# A nanobody against a DUF2489 domain

An arginine projects from a target helix beside a hydrophobic patch, facing an arginine of the nanobody despite their like charges. The target is a DUF2489 domain-containing protein from Paraburkholderia saeva. All structures and binding effects described here are computed, and none has been measured.

Target: MSEEIAVPEGIKNKALWRKHCRKIHARAKDLVEGRLGIIEAARVICLLAIWTRVENEPVFQVFGAIDRETCYLPVGAVRAHWTPEALTREDVVIHASEIRWRNQAIAAAATLVEQYKWAGR

Starting nanobody: EVQLVESGGGLVQTGDSLRLSCAASGSISEFSLMAWFRQAPGKQRELVARVDINGSTDYADFAKVRFTISRDTAKQTVYLQMSSLRPEDTAVYYCAVRLEVDPYWGQGTQVTVSS

Here is the predicted structure of the unmutated complex.
């Protein structure tokens, strides 16, 4: 059973911080369970890590590395603004990145599901 | 919706400096990331530099010494200061930002470095 972590120094809005921790747990679970793609998960988990002051922990650095490599690839809703020809080219890079990172991303997300289980209650 | 306008590109000589600007025309309070990419003819688009919401920067290896990314969050503008330019820096340079997790791209500005 995971325990709630201490609120980081400098956090002014503790309720918002807890909301972001709940989102870390939820997005990590979505990735593990296949509802969220690896690149999208890396984007949202990196942002949440910055907001909760945990971006330098090893488990979050996995998502940081993925996001650094893939940060502007057209995944998710923004694909509707891309031409089919451009998407065909970018999907090659997207697929290759997802294959390369899958095992590490799933392992990191599983760790986060356990670490942040306290926030999901 | 975010619209981005790049400026500052052009034709320069080897060894010259050039400053690119990217202004966001939409009114937003903060971007989660701002970045520059470049694409030379026949090559894949590649990251040059990025800066996150906390001001932390990350550079491609080719850019670490010669290029500096900065931003003015009050103006919602990101800059790329390029120095010691070389012919291999010839490319279209694209500004990109993220609003939360959604990326937006500018249309690019051409930088051409002649020998």
């Amino acid at each position: 059973m995971s325990e709630e972590i201490a609120v980081p120094e400098g956090i002014k809005n503790k309720a918002l911080w807890r909301k972001h921790c709940r989102k870390i747990h939820a997005r990590a679970k979505d990735l593990v369970e296949g509802r969220l793609g690896i690149i999208e998960a890396a984007r949202v988990i990196c942002l949440l890590a910055i907001w909760t002051r945990v971006e330098n922990e090893p488990v979050f650095q996995v998502f940081g590395a993925i996001d650094r490599e893939t940060c502007y690839l057209p995944v998710g809703a923004v694909r509707a603004h891309w031409t089919p020809e451009a998407l065909t080219r970018e999907d090659v890079v997207i697929h290759a990145s997802e294959i390369r990172w899958r095992n590490q991303a799933i392992a990191a997300a599983a760790t986060l599901v356990e670490q942040y289980k306290w926030a999901g209650r | 919706e975010v619209q981005l306008v790049e400026s500052g590109g052009g034709l320069v000589q080897t060894g010259d400096s050039l400053r690119l600007s990217c202004a966001a025309s939409g009114s937003i309070s903060e971007f989660s990331l701002m970045a520059w990419f470049r694409q030379a003819p026949g090559k894949q688009r590649e990251l040059v530099a990025r800066v996150d919401i906390n001001g932390s920067t990350d550079y491609a290896d080719f850019a670490k010494v010669r290029f500096t990314i900065s931003r003015d969050t009050a103006k919602q503008t990101v800059y790329l200061q390029m120095s010691s330019l070389r012919p291999e820096d010839t490319a279209v340079y694209y500004c990109a930002v993220r609003l939360e997790v959604d990326p937006y791209w500018g249309q690019g500005t051409q930088v051409t470095v002649s020998s």

Numbering runs sequentially along each chain, without an antibody scheme. Each mutant is compared with the parent sequence, the best nanobody so far.

## CDR2 and CDR3 at the target helices

Problem: Binder I53 grazes target I50 and W51, binder R98 lies against target R43 and salt-bridges D67, and binder V101 contacts target R43 and V44. What do I53→W, R98→E and V101→Q do together?

Solution: Predicted binding is reduced, and the parent stays. No reliable pose emerges. Glutamate may repel target D67, but its effect is not isolated.

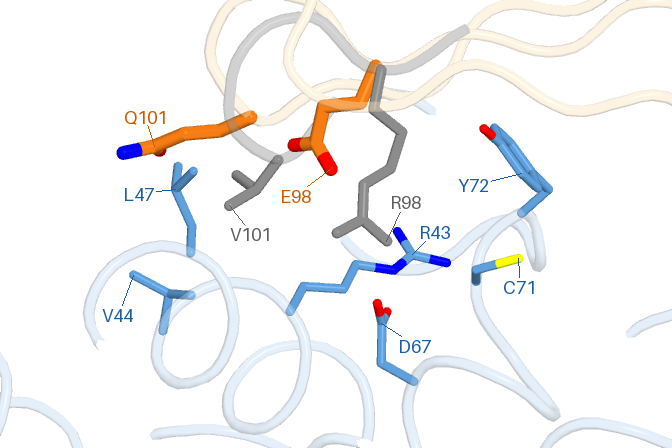
R98→E and V101→Q, overlaid on the parent's pose near target R43, V44 and D67, with old side chains gray, new ones orange and target residues blue. Dashes in these pictures mark polar contacts in a single prediction; the text counts only contacts that most of the models share.

Problem: Binder N54 brushes target I50 and E55. How does N54→V fare?

Solution: Predicted binding is essentially unchanged, so asparagine remains. Valine packs against target I50, with no evident net benefit.

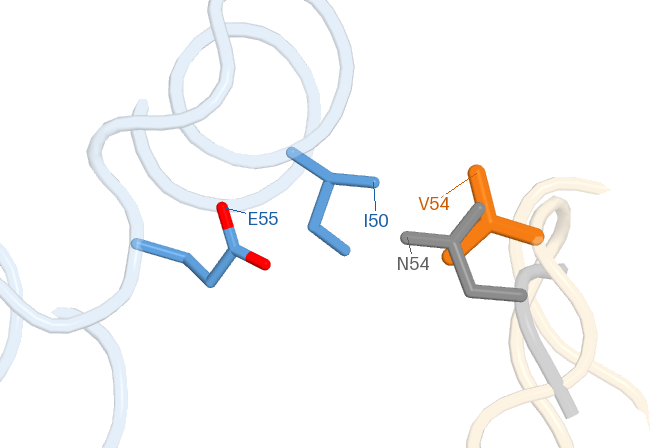
N54→V beside target I50 and E55.

Problem: Binder A35 has no steady contact, D58 packs and pairs with target R68, and R98 pairs with target D67. What follows from A35→P, D58→E and R98→G?

Solution: Predicted affinity falls, and the mutant is dropped. Its placement is uncertain. Glycine cannot form the salt bridge, and proline may distort the fold.

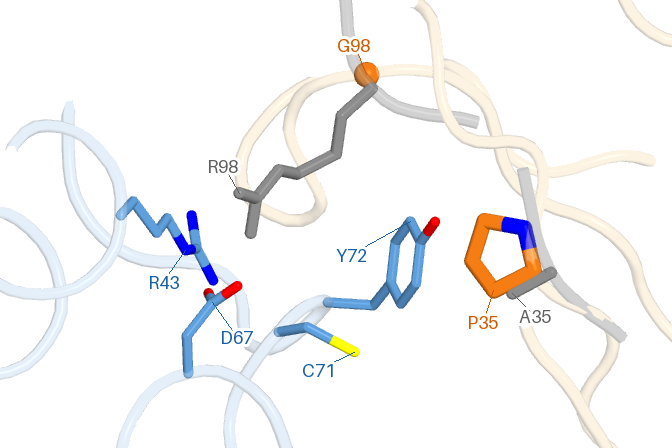
R98→G and A35→P, overlaid on the parent's pose near target R43, D67 and C71.

Problem: Binder I53 skims target I50 and W51, D58 pairs with target R68, and E100 grazes target L47. What about I53→L, D58→Y and E100→H?

Solution: The trio is predicted to diminish binding and is discarded. No dependable pose is found; losing the acid opposite target R68 is one possible cause.

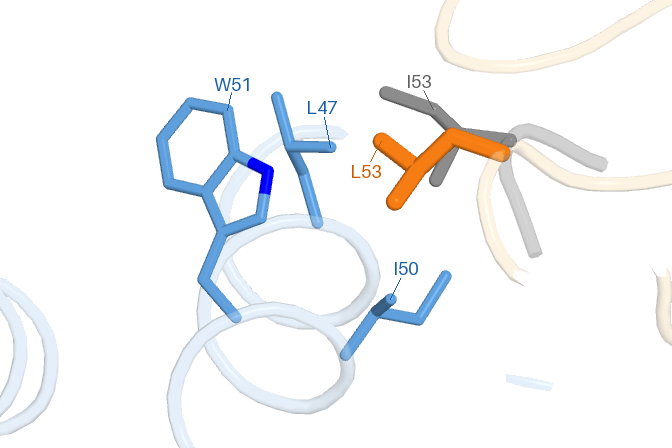
I53→L near target L47, I50 and W51.

Problem: Binder I53 lightly meets target I50 and W51, V97 has no steady partner, and V101 rests on target R43 and V44. How do I53→M, V97→I and V101→I compare?

Solution: Predicted affinity holds about level, and the parent stays. M53 reaches target W51, I101 keeps valine's partners, and I97 finds none. These hydrophobic exchanges seem tolerated together.

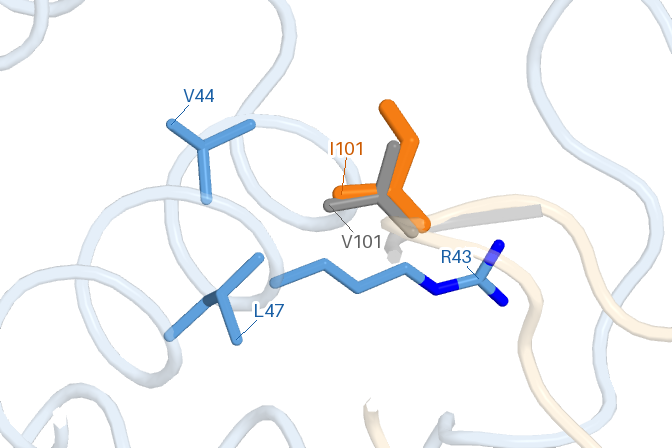
V101→I beside target R43, V44 and L47.

Problem: Binder N54 only just reaches target I50 and E55. What does N54→Y do?

Solution: Predicted binding is reduced, so tyrosine is rejected. The pose becomes uncertain. Since valine is tolerated, the ring may be too bulky.

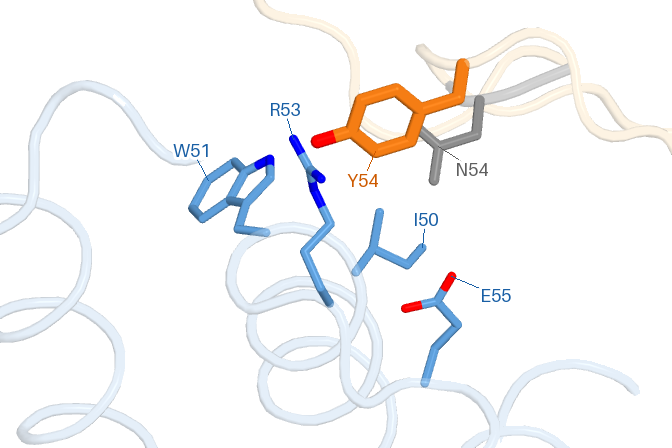
N54→Y near target I50, W51, R53 and E55.

Problem: Binder V101 lies against target R43 and V44. What happens with V101→Q alone?

Solution: Predicted affinity falls, and the parent stands. No convincing pose appears. A polar amide probably suits valine's greasy surroundings poorly, which could also account for the first mutant.

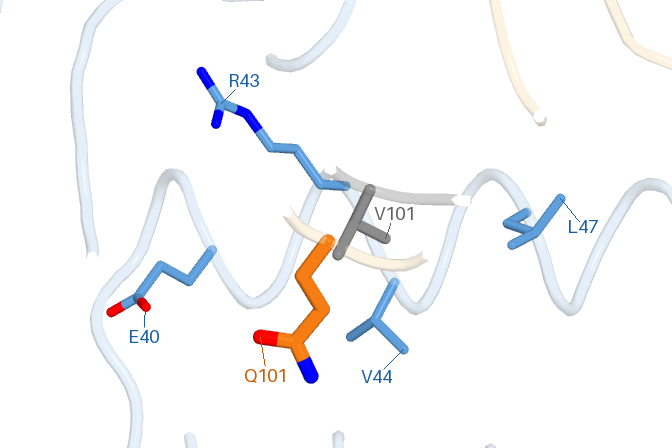
V101→Q near target E40, R43, V44 and L47.

## CDR2 and CDR1 beside L47 and I50

Problem: Binder D52 grazes target I50. What is the effect of D52→L?

Solution: Predicted binding is greatly improved, and this mutant becomes the parent. Leucine makes no steady contact, but neighboring I53 now packs against target L47 and I50. Removing a charge beside this hydrophobic patch probably lets the loop settle.

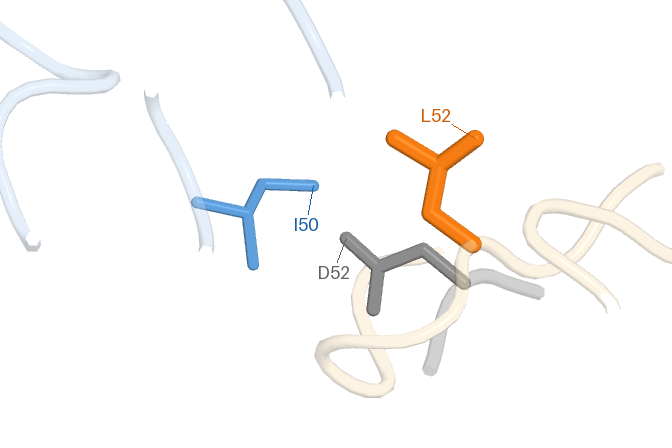
D52→L beside target I50.

Problem: Binder S32 sits against target L47. How does S32→N fare?

Solution: It is predicted to diminish binding, so serine stays. Asparagine still touches target L47, but binder I53 loses that residue and binder L33 loses target C71. The larger side chain may displace its neighbors.

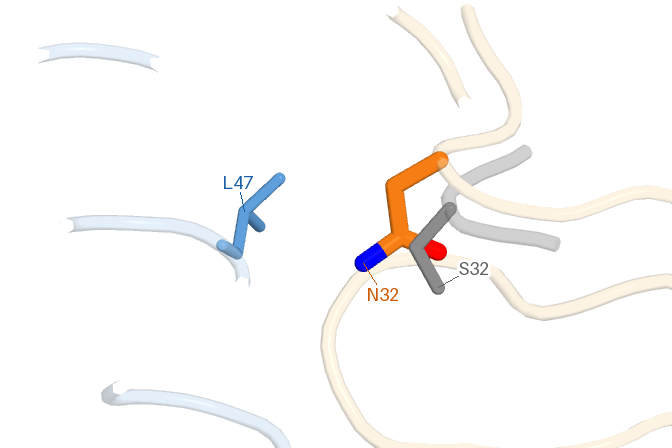
S32→N beside target L47.

## Contacts with R43, C71 and V78

Problem: Binder L33 contacts target C71, and D102 contacts target V78. Binder V101 packs against target R43 and V44, its backbone hydrogen-bonding to R43. What do L33→M, V101→I and D102→N do?

Solution: Predicted affinity rises, and all three enter the parent sequence. Their partners stay the same, so contacts do not explain the gain. Closer packing or one less charge might contribute, but no single substitution can be credited.

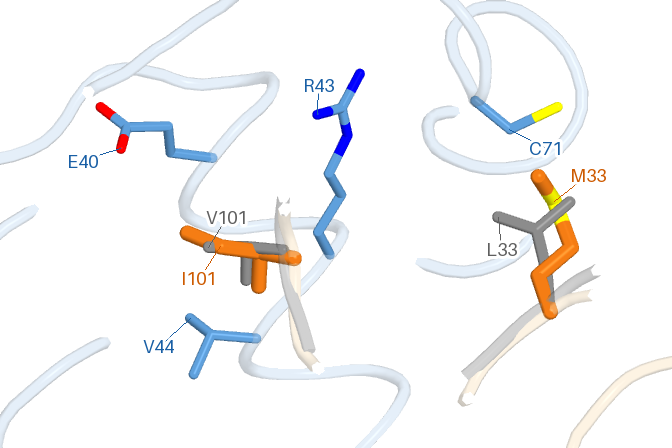
V101→I and L33→M among target E40, R43, V44 and C71.

Problem: Binder R98 lies against target R43, salt-bridges D67 and hydrogen-bonds to the C71 backbone. What does R98→K do?

Solution: Predicted binding is reduced, and arginine is retained. Lysine keeps the salt bridge and the nearby like charge but loses the packing and hydrogen bond. New contacts from binder Y59 to target R68 and binder P103 to target R43 do not compensate. Arginine's flat guanidinium group apparently supplies more than charge.

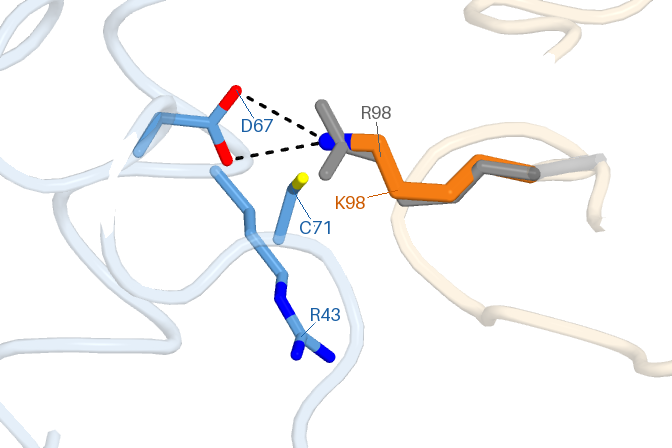
R98→K among target R43, D67 and C71.

Problem: Binder P103 rests on target V78. What follows from P103→V?

Solution: Valine is predicted to boost binding and joins the parent. It only brushes target R43, C71 and V78, and binder I101 loses target V44. However, binder N102 now hydrogen-bonds to the target backbone at A77 and V78, and binder Y104 packs against V78. Releasing proline's constraint may let CDR3 fit better.

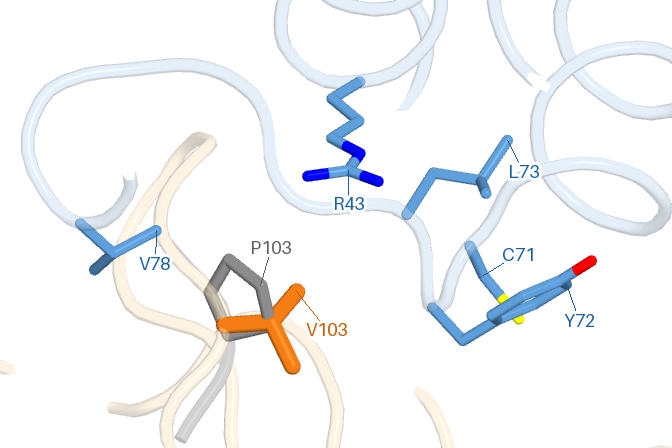
P103→V near target R43, C71 and V78.

Problem: Binder S32 contacts target L47, N102 bonds to the target A77 and V78 backbone, and V103 grazes target R43, C71 and V78. What about S32→W, N102→Y and V103→F?

Solution: Predicted affinity falls sharply, and the parent stays. No reliable pose remains. Three aromatic side chains may overcrowd the interface, though their effects cannot be separated.

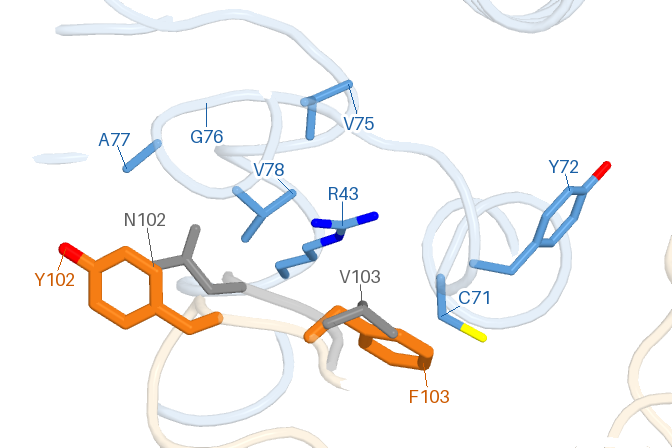
N102→Y and V103→F near target R43, C71, A77 and V78.

Problem: Binder V103 lightly touches target R43, C71 and V78. How does V103→Q fare?

Solution: Predicted binding is greatly reduced, so valine remains. Glutamine hydrogen-bonds to the target C71 backbone, and binder F37 gains contact with C71. But binder N102 loses its bond to target V78, and binder I53 loses target L47. The longer, polar side chain may shift the whole nanobody.

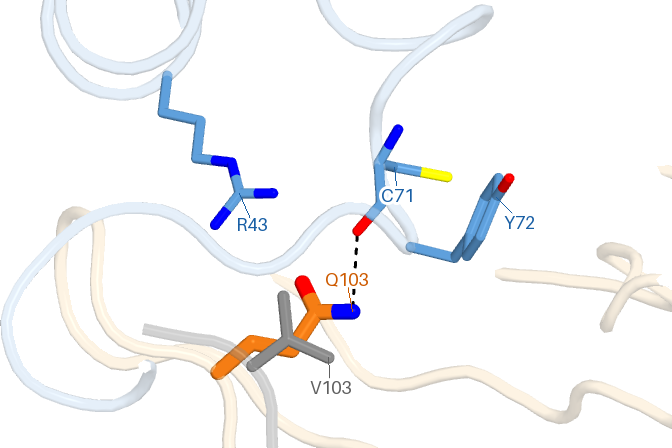
V103→Q near target R43, C71 and Y72.

## Around the edges of the site

Problem: Binder I28 and E30 have no steady contacts, while M33 packs against target C71. What do I28→T, E30→D and M33→L do?

Solution: Predicted affinity falls, and the mutant is set aside. T28 and D30 find no partner, and leucine only grazes target C71. Methionine's reach may matter, although the other substitutions could reshape CDR1.

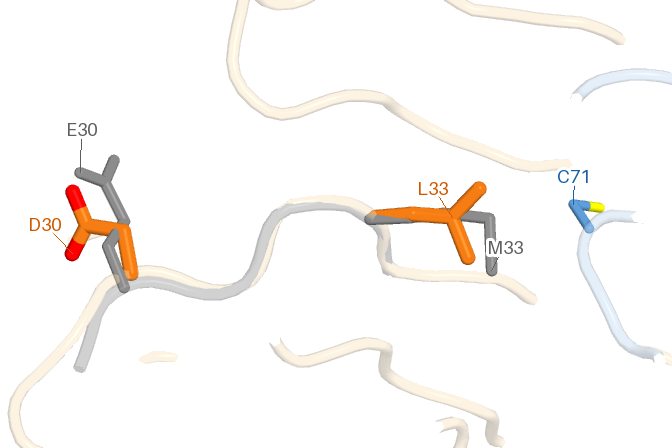
M33→L and E30→D, shown with target C71.

Problem: Binder Y104 lies against target V78. What happens with Y104→N?

Solution: Predicted binding is about unchanged, and the parent stays. Asparagine makes no steady contact, while binder I101 trades packing on target R43 for V44. The ring seems dispensable.

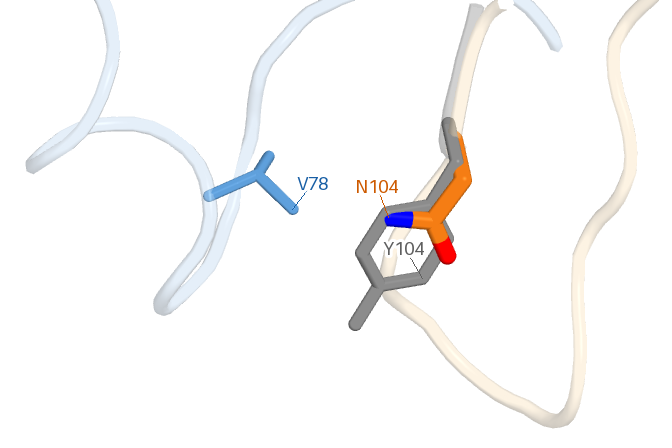
Y104→N near target V78.

Problem: Binder L52 at most brushes target I50. What does L52→F do?

Solution: Predicted affinity barely moves, so leucine is kept. Phenylalanine packs against target I50 and the binder Y59 backbone bonds to target R68, but binder I53 loses target L47. Shedding aspartate seems to matter more than which hydrophobic residue replaces it.

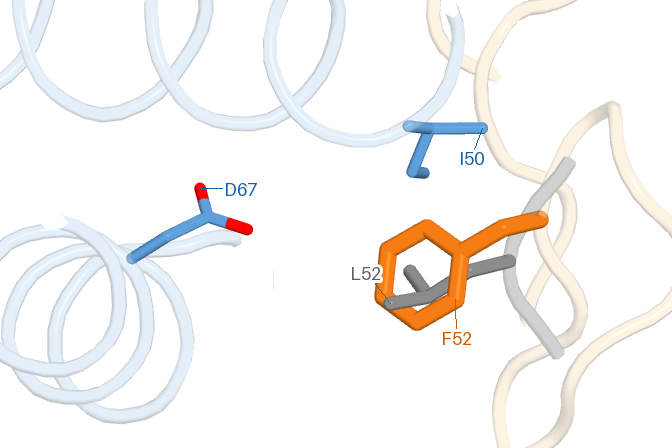
L52→F near target I50 and D67.

## The whole interface

The best design carries L33→M, D52→L, V101→I, D102→N and P103→V. Its predicted binding is greatly improved over the start, with a confidently modelled interface.

Final nanobody: EVQLVESGGGLVQTGDSLRLSCAASGSISEFSMMAWFRQAPGKQRELVARVLINGSTDYADFAKVRFTISRDTAKQTVYLQMSSLRPEDTAVYYCAVRLEINVYWGQGTQVTVSS

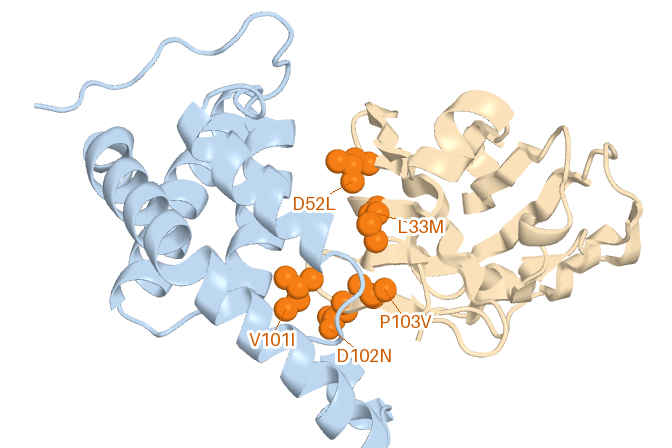
The final complex, with target pale blue, binder pale orange and substituted side chains as orange spheres.

At target L47 and I50, the predictions favor hydrophobic packing by binder I53, an uncharged hydrophobic residue at 52, and modestly sized residues at 32 and 54. In the charged region, they favor arginine at binder 98, against target R43 and D67. Binder R50 and D58 also pair with target D67 and R68, respectively, though neither is tested alone.

Along CDR3, the favored pattern is a branched hydrophobic residue at 101 against target R43, asparagine at 102 bonding to the target A77 and V78 backbone, and valine at 103. Binder M33 covers target C71, while framework F37 and W105 cover target Y72.

The predictions argue against aspartate at binder 52, asparagine at 32, tyrosine at 54, lysine at 98, glutamine at 101 or 103, and adding aromatics at 32, 102 and 103 together.